Biochemist: Which surface of the target, an ESAT-6-like protein from Clostridium, does this 65-residue minibinder cover?

Target sequence: MAEKIKMQGEQLDSVASNLLNDAKTVQTVLDNLQSKYLQILNDNWEGNSKDKFVDDFQNNTMKLLQNCVNNLNNTGNSLKQIVEMFAETDSSYSSKTDIK

Starting binder: MSIENMTEEQRDVYNGIRMFAEVFFGDDPEKIETILKKAENMSSSEMYSFANEVLVEGAFKEAQQ

Structural biologist: A largely hydrophobic helical face, including target L33, Y37, L41, F53 and F57, and a loop carrying W45 and N48. The binder lays its first and third helices against them. The structures and all effects on binding are computed predictions, not measurements. Each variant builds on the baseline, the best design so far, and only improvements carry forward.

Biochemist: Does A63I reduce the binder's hold on the target?

Structural biologist: No, the predicted hold is about the same. In helix 3, alanine grazes target T25, T28 and V29. Isoleucine rests against the latter two, but binder F60 loses target L65, perhaps cancelling the gain.

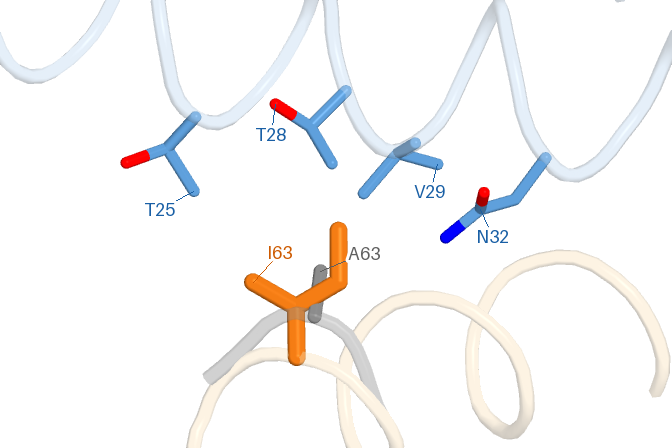
A63I near target T25, T28, V29 and N32, with the old side chain gray, the new one orange and target residues blue. Throughout, dashed lines are the polar contacts of just the one model drawn; the description keeps to bonds found in a majority of the models.

Biochemist: Which direction does binding move with E8T?

Structural biologist: Nowhere; the prediction stays flat. Neither side chain makes a lasting target contact from this helix 1 position.

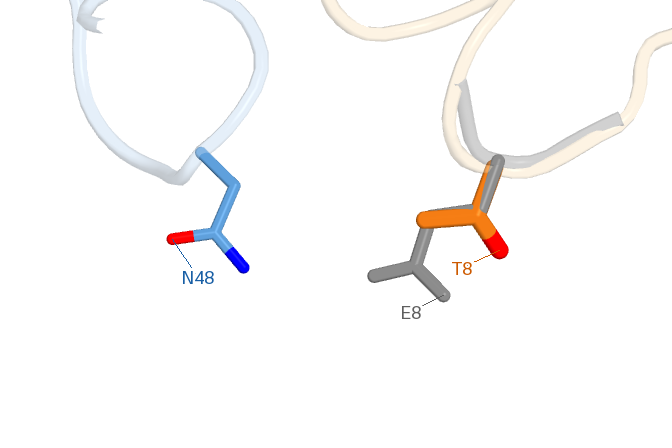
E8T near target N48.

Biochemist: Is it true that A51E would leave binding unaffected?

Structural biologist: No, predicted binding drops. This helix 3 alanine sits against target F53. Glutamate reaches W45 too, while binder F20 loses that tryptophan. Burying a charge between aromatic rings probably costs more than the added contact returns.

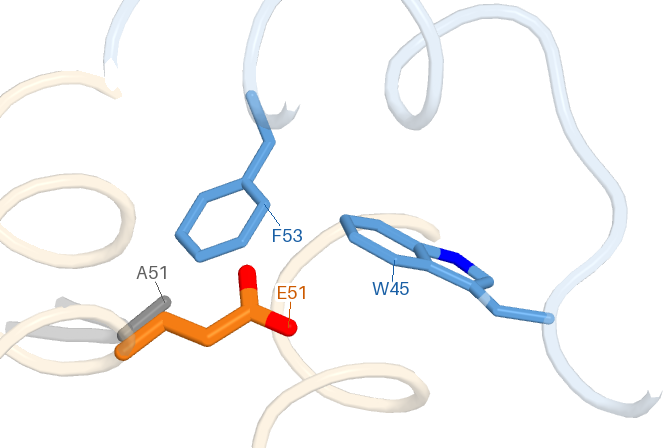
A51E with target W45 and F53.

Biochemist: Does G16A weaken the hold?

Structural biologist: No, the modelled hold becomes firmer, and G16A enters the baseline. Glycine hardly reaches target W45, whereas alanine's methyl group lies against it and may also steady helix 1. Binder V13 loses W45, but binder D12 gains hydrogen bonds to target W45 and S49.

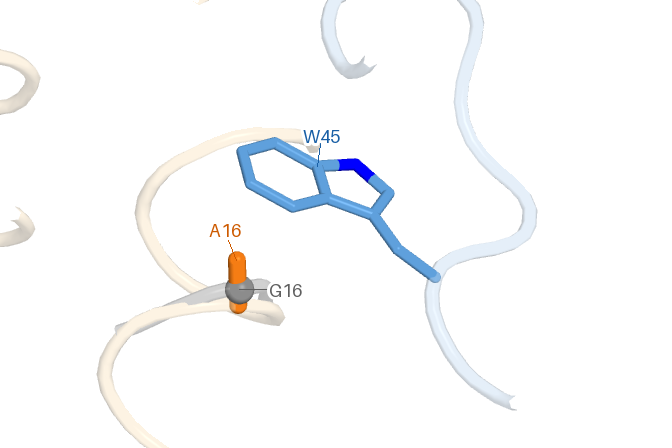
G16A beside target W45.

Biochemist: Which way does binding go with M19Q?

Structural biologist: Downward, in the prediction. Methionine in helix 1 leans on target N44, while glutamine finds no steady partner. Binder D12 also loses its hydrogen bonds to target W45 and the S49 backbone, so methionine may help seat the binder against the loop.

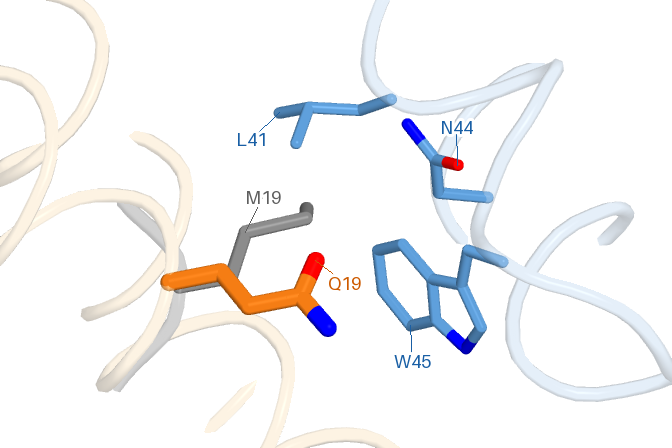
M19Q with target L41, N44 and W45.

Biochemist: Would N52A leave binding unchanged?

Structural biologist: No, computed binding rises, and N52A is kept. Asparagine in helix 3 touches target F53 and hydrogen-bonds to T61. Alanine gives up that bond but contacts both F53 and F57, and binder V56 now meets F57 too. A small nonpolar residue seems to fit this aromatic patch better.

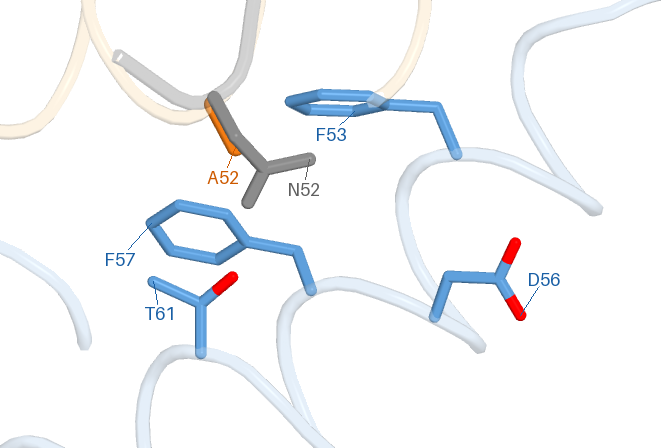
N52A with target F53, D56, F57 and T61.

Biochemist: Does M47L loosen the hold?

Structural biologist: No, the predicted hold is essentially unaffected. Neither residue at this helix 3 position engages the target consistently.

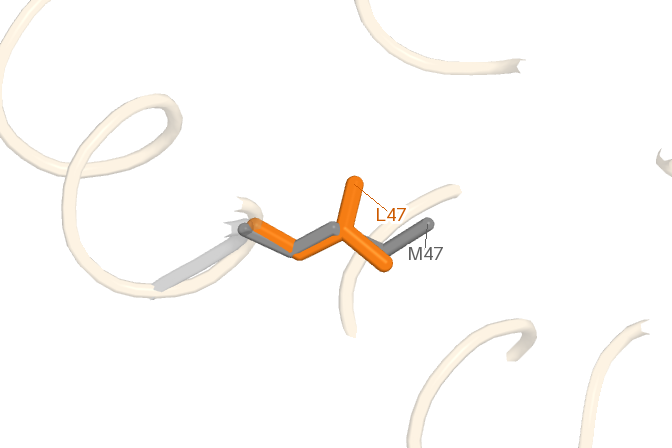
M47L, with no target residue near enough to draw.

Biochemist: Which direction does binding take with F20I/V23Y/A63H?

Structural biologist: Upward, by prediction, and all three join the baseline. In helix 1, isoleucine keeps target L41 but gives up phenylalanine's contacts with W45 and F53. Tyrosine reaches target Y37 and I40, where valine had no steady partner. In helix 3, histidine settles against target T28 and V29, which alanine only brushed. Broader coverage may explain the gain, but no single mutation can take the credit.

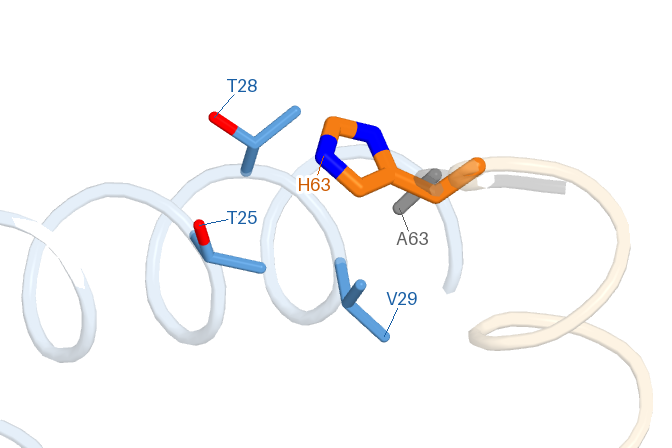
A63H with target T25, T28 and V29.

Biochemist: Is binding unaffected by Y48Q?

Structural biologist: Yes, essentially, in the prediction. Tyrosine in helix 3 hydrogen-bonds to target S49 and lies across S49, K52 and F53. Glutamine only skims them, and binder E9 loses its salt bridge to target K52. The contacts don't explain why this costs so little.

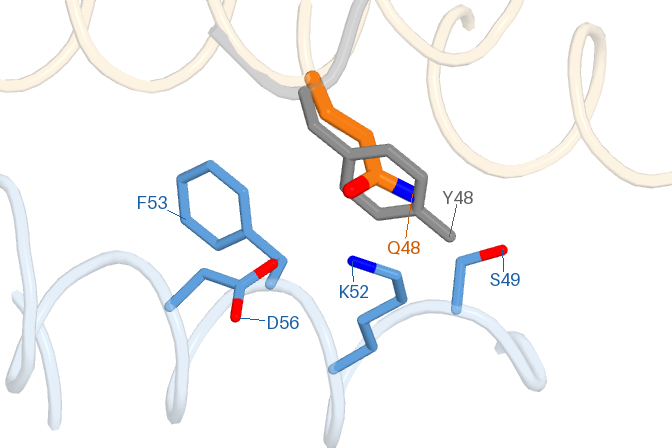
Y48Q with target S49, K52, F53 and D56.

Biochemist: Does D12L reduce the hold?

Structural biologist: Yes, the predicted hold is greatly reduced. From helix 1, aspartate hydrogen-bonds to target W45 and S49 and to the backbone of N48 and S49. Leucine's side chain cannot make those bonds and scarcely meets the loop, which apparently needs a polar partner here.

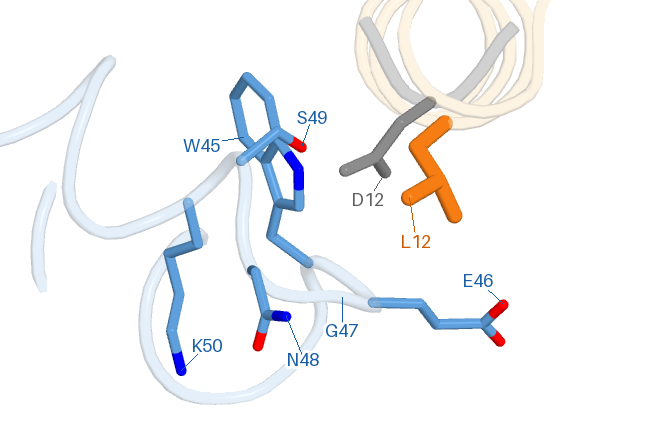
D12L beside target residues W45 through K50.

Biochemist: Where does binding move with E8D/D12G/L55F?

Structural biologist: Sharply downward, as modelled. Position 8 loses only a glancing contact, but glycine removes the hydrogen bonds of binder D12. In helix 3, phenylalanine keeps leucine's partners, target L33, F53 and F57, and adds Y37, L38 and L41, while binder E62 loses its bonds to target K36 and Y37. Losing D12 is a plausible cause, though not isolated here.

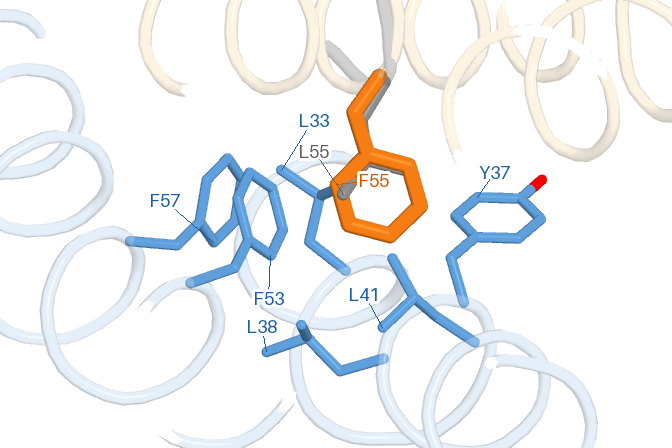
L55F with target L33, Y37, L38, L41, F53 and F57.

Biochemist: Is it true that I20T/Y48W/H63Q would leave binding unaffected?

Structural biologist: No, predicted binding falls steeply. Threonine nearly loses isoleucine's contact with target L41. Tryptophan keeps tyrosine's packing but lacks its hydrogen bond to target S49, and glutamine covers target T28 and V29 as histidine did. Binder L55 also loses target F53. The damage may be shared among the mutations.

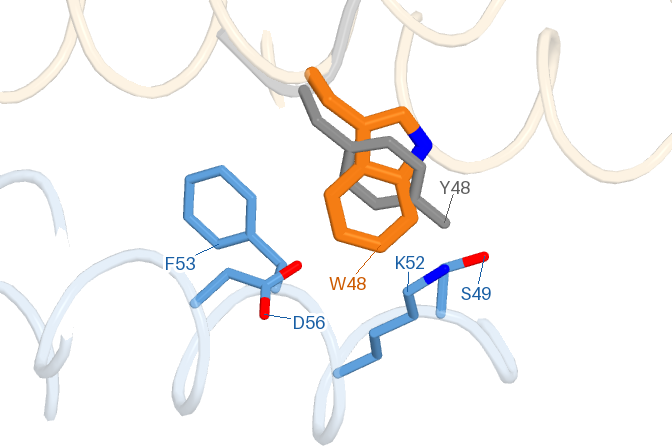
Y48W with target S49, K52, F53 and D56.

Biochemist: Does F24L/L55Y/V56N weaken the hold?

Structural biologist: Yes, the computed hold is far weaker. In the baseline, binder F24 meets target Y37, binder L55 meets target L33, F53 and F57, and binder V56 meets target F57 and L65. The variant cannot be placed reliably, so its contacts are unknown, but added polar groups plausibly suit this hydrophobic face poorly.

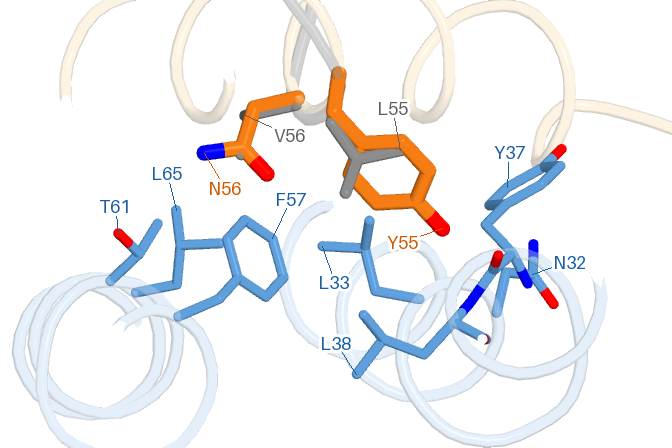
L55Y and V56N laid onto the baseline's pose, near target L33, Y37, F57 and L65.

Biochemist: Which way does binding move with F24W/Y48W/A51Y?

Structural biologist: Far downward, in the prediction, and no dependable bound arrangement emerges. All three mutations enlarge residues already touching the target, the first at Y37 and the other two around F53. Crowding is a reasonable guess.

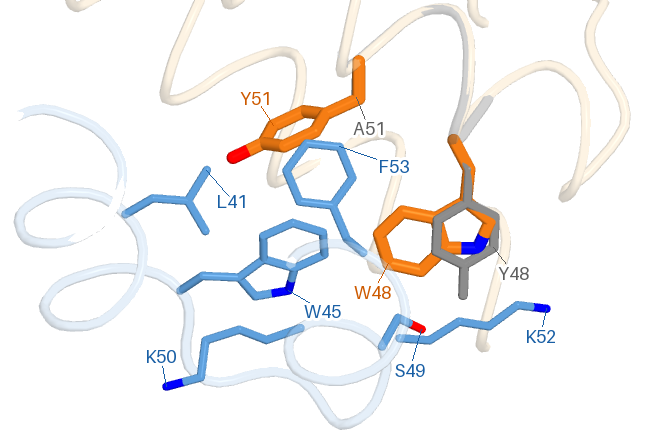
Y48W and A51Y laid onto the baseline's pose, near target W45, S49, K52 and F53.

Biochemist: Would E8P leave binding as it is?

Structural biologist: Yes, predicted binding is about the same. Glutamate merely brushes target N48, and proline makes no steady contact. Proline is probably tolerated because it sits near the start of helix 1.

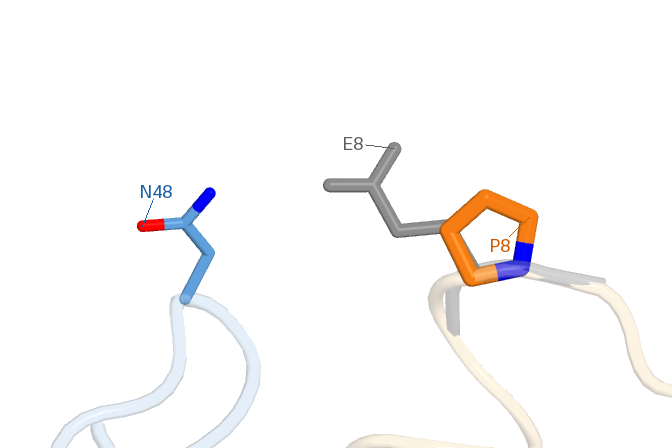
E8P near target N48.

Biochemist: Does L55I reduce the hold?

Structural biologist: Yes, the modelled hold is reduced. Isoleucine retains target F53 and F57 but trades L33 for L41, and binder V56 loses target L65. Both residues are hydrophobic, so branching closer to the backbone probably spoils the fit.

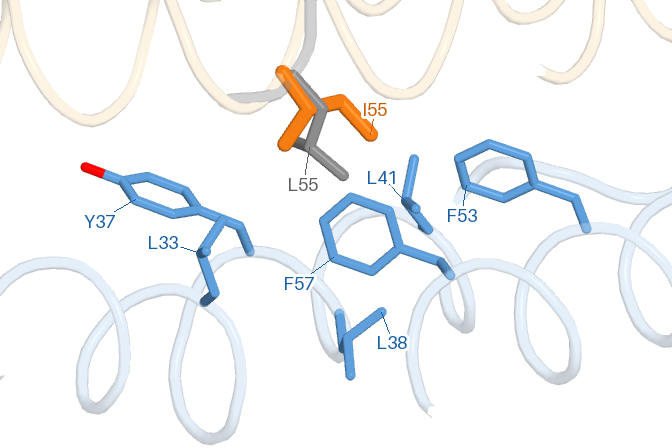
L55I among target L33, L41, F53 and F57.

Biochemist: Which direction does binding move with Y48W alone?

Structural biologist: Downward, by prediction. Tryptophan still covers target S49, K52 and F53, but the S49 hydrogen bond goes, binder E9 loses K52, and binder L55 loses F53. Glutamine gave up the same hydrogen bond and salt bridge harmlessly, so bulk disturbing the neighbours is the likelier cause.

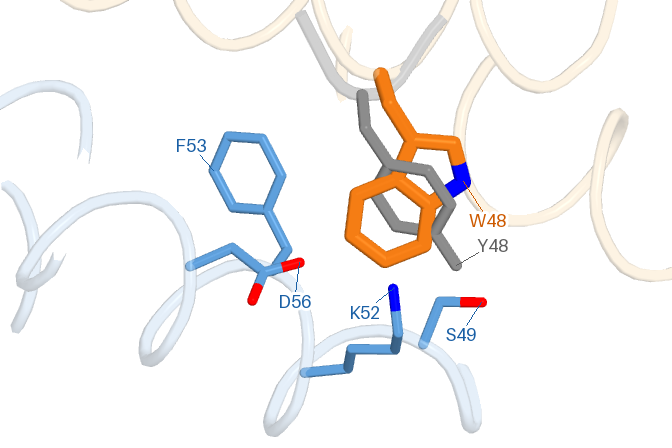
Y48W beside target S49, K52, F53 and D56.

Biochemist: Is it true that A59W would leave binding unaffected?

Structural biologist: No, predicted binding drops heavily. Alanine in helix 3 nestles against target L33 and Y37. With tryptophan, the binder's position becomes uncertain, presumably because the large ring has no room between the helices.

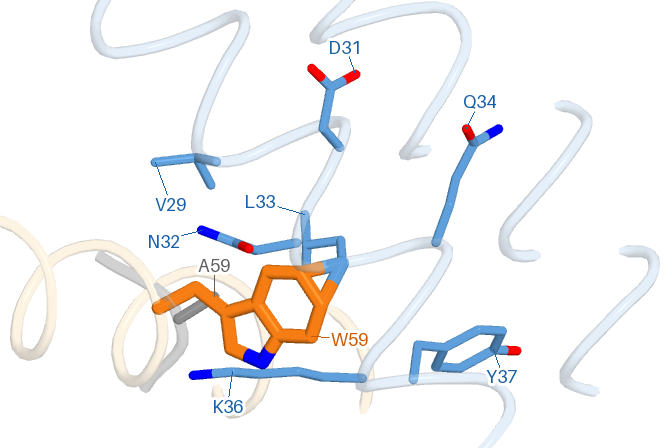
A59W near target N32, L33, K36 and Y37.

Biochemist: Does E9Y loosen the hold?

Structural biologist: Yes, the expected hold is weaker. Glutamate in helix 1 forms a salt bridge with target K52. Tyrosine instead lies on target S49, which loses packing with binder D12 and Y48 and its hydrogen bond to the latter. Since Y48Q tolerates losing the bridge, intrusion around S49 may matter more.

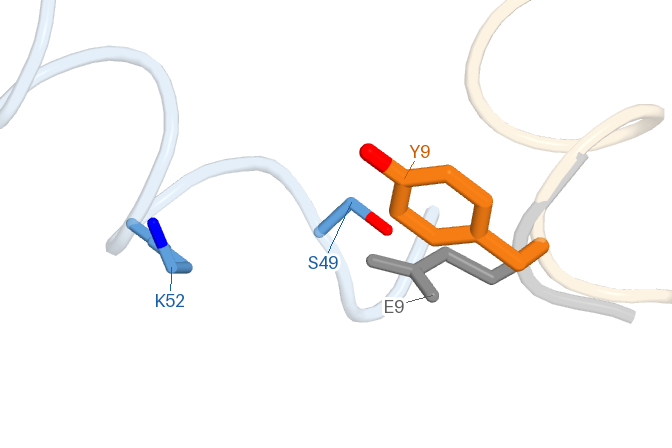
E9Y with target S49 and K52.

Biochemist: Which design is best overall?

Structural biologist: The one carrying G16A/F20I/V23Y/N52A/A63H. It is predicted to bind far better than the starting binder, with a confidently modelled interface.

Final binder: MSIENMTEEQRDVYNAIRMIAEYFFGDDPEKIETILKKAENMSSSEMYSFAAEVLVEGAFKEHQQ

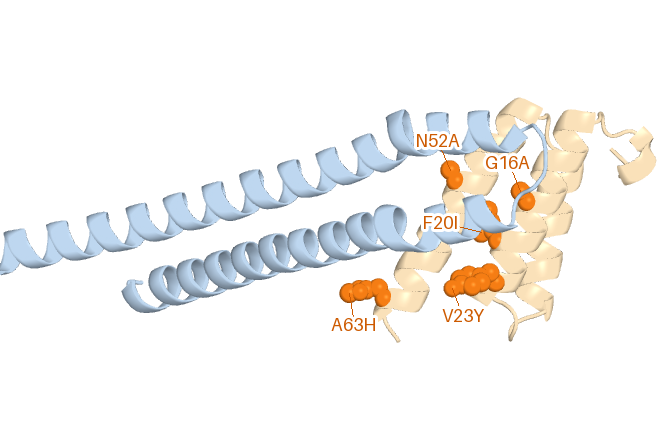
The final complex, with the target pale blue, the binder pale orange and side chains that differ from the start as orange spheres.

Biochemist: What does this target want from a binder?

Structural biologist: At the target's loop, the predictions favor binder D12 for hydrogen bonding, A16 against target W45, and M19 against target N44 and W45. Along the hydrophobic face, they favor leucine at binder position 55, surrounded by small nonpolar A51, A52 and A59. Binder I20, Y23 and H63 help as a set. Binder F24, V56, F60 and E62 also make contacts, though none is tested alone.

Binder position 9 favors glutamate over tyrosine, position 48 accepts tyrosine or glutamine, and positions 8 and 47 tolerate the single mutations tried. The predictions argue against losing D12, placing a charge at 51, swapping isoleucine into 55, or putting tryptophan at 48 or 59.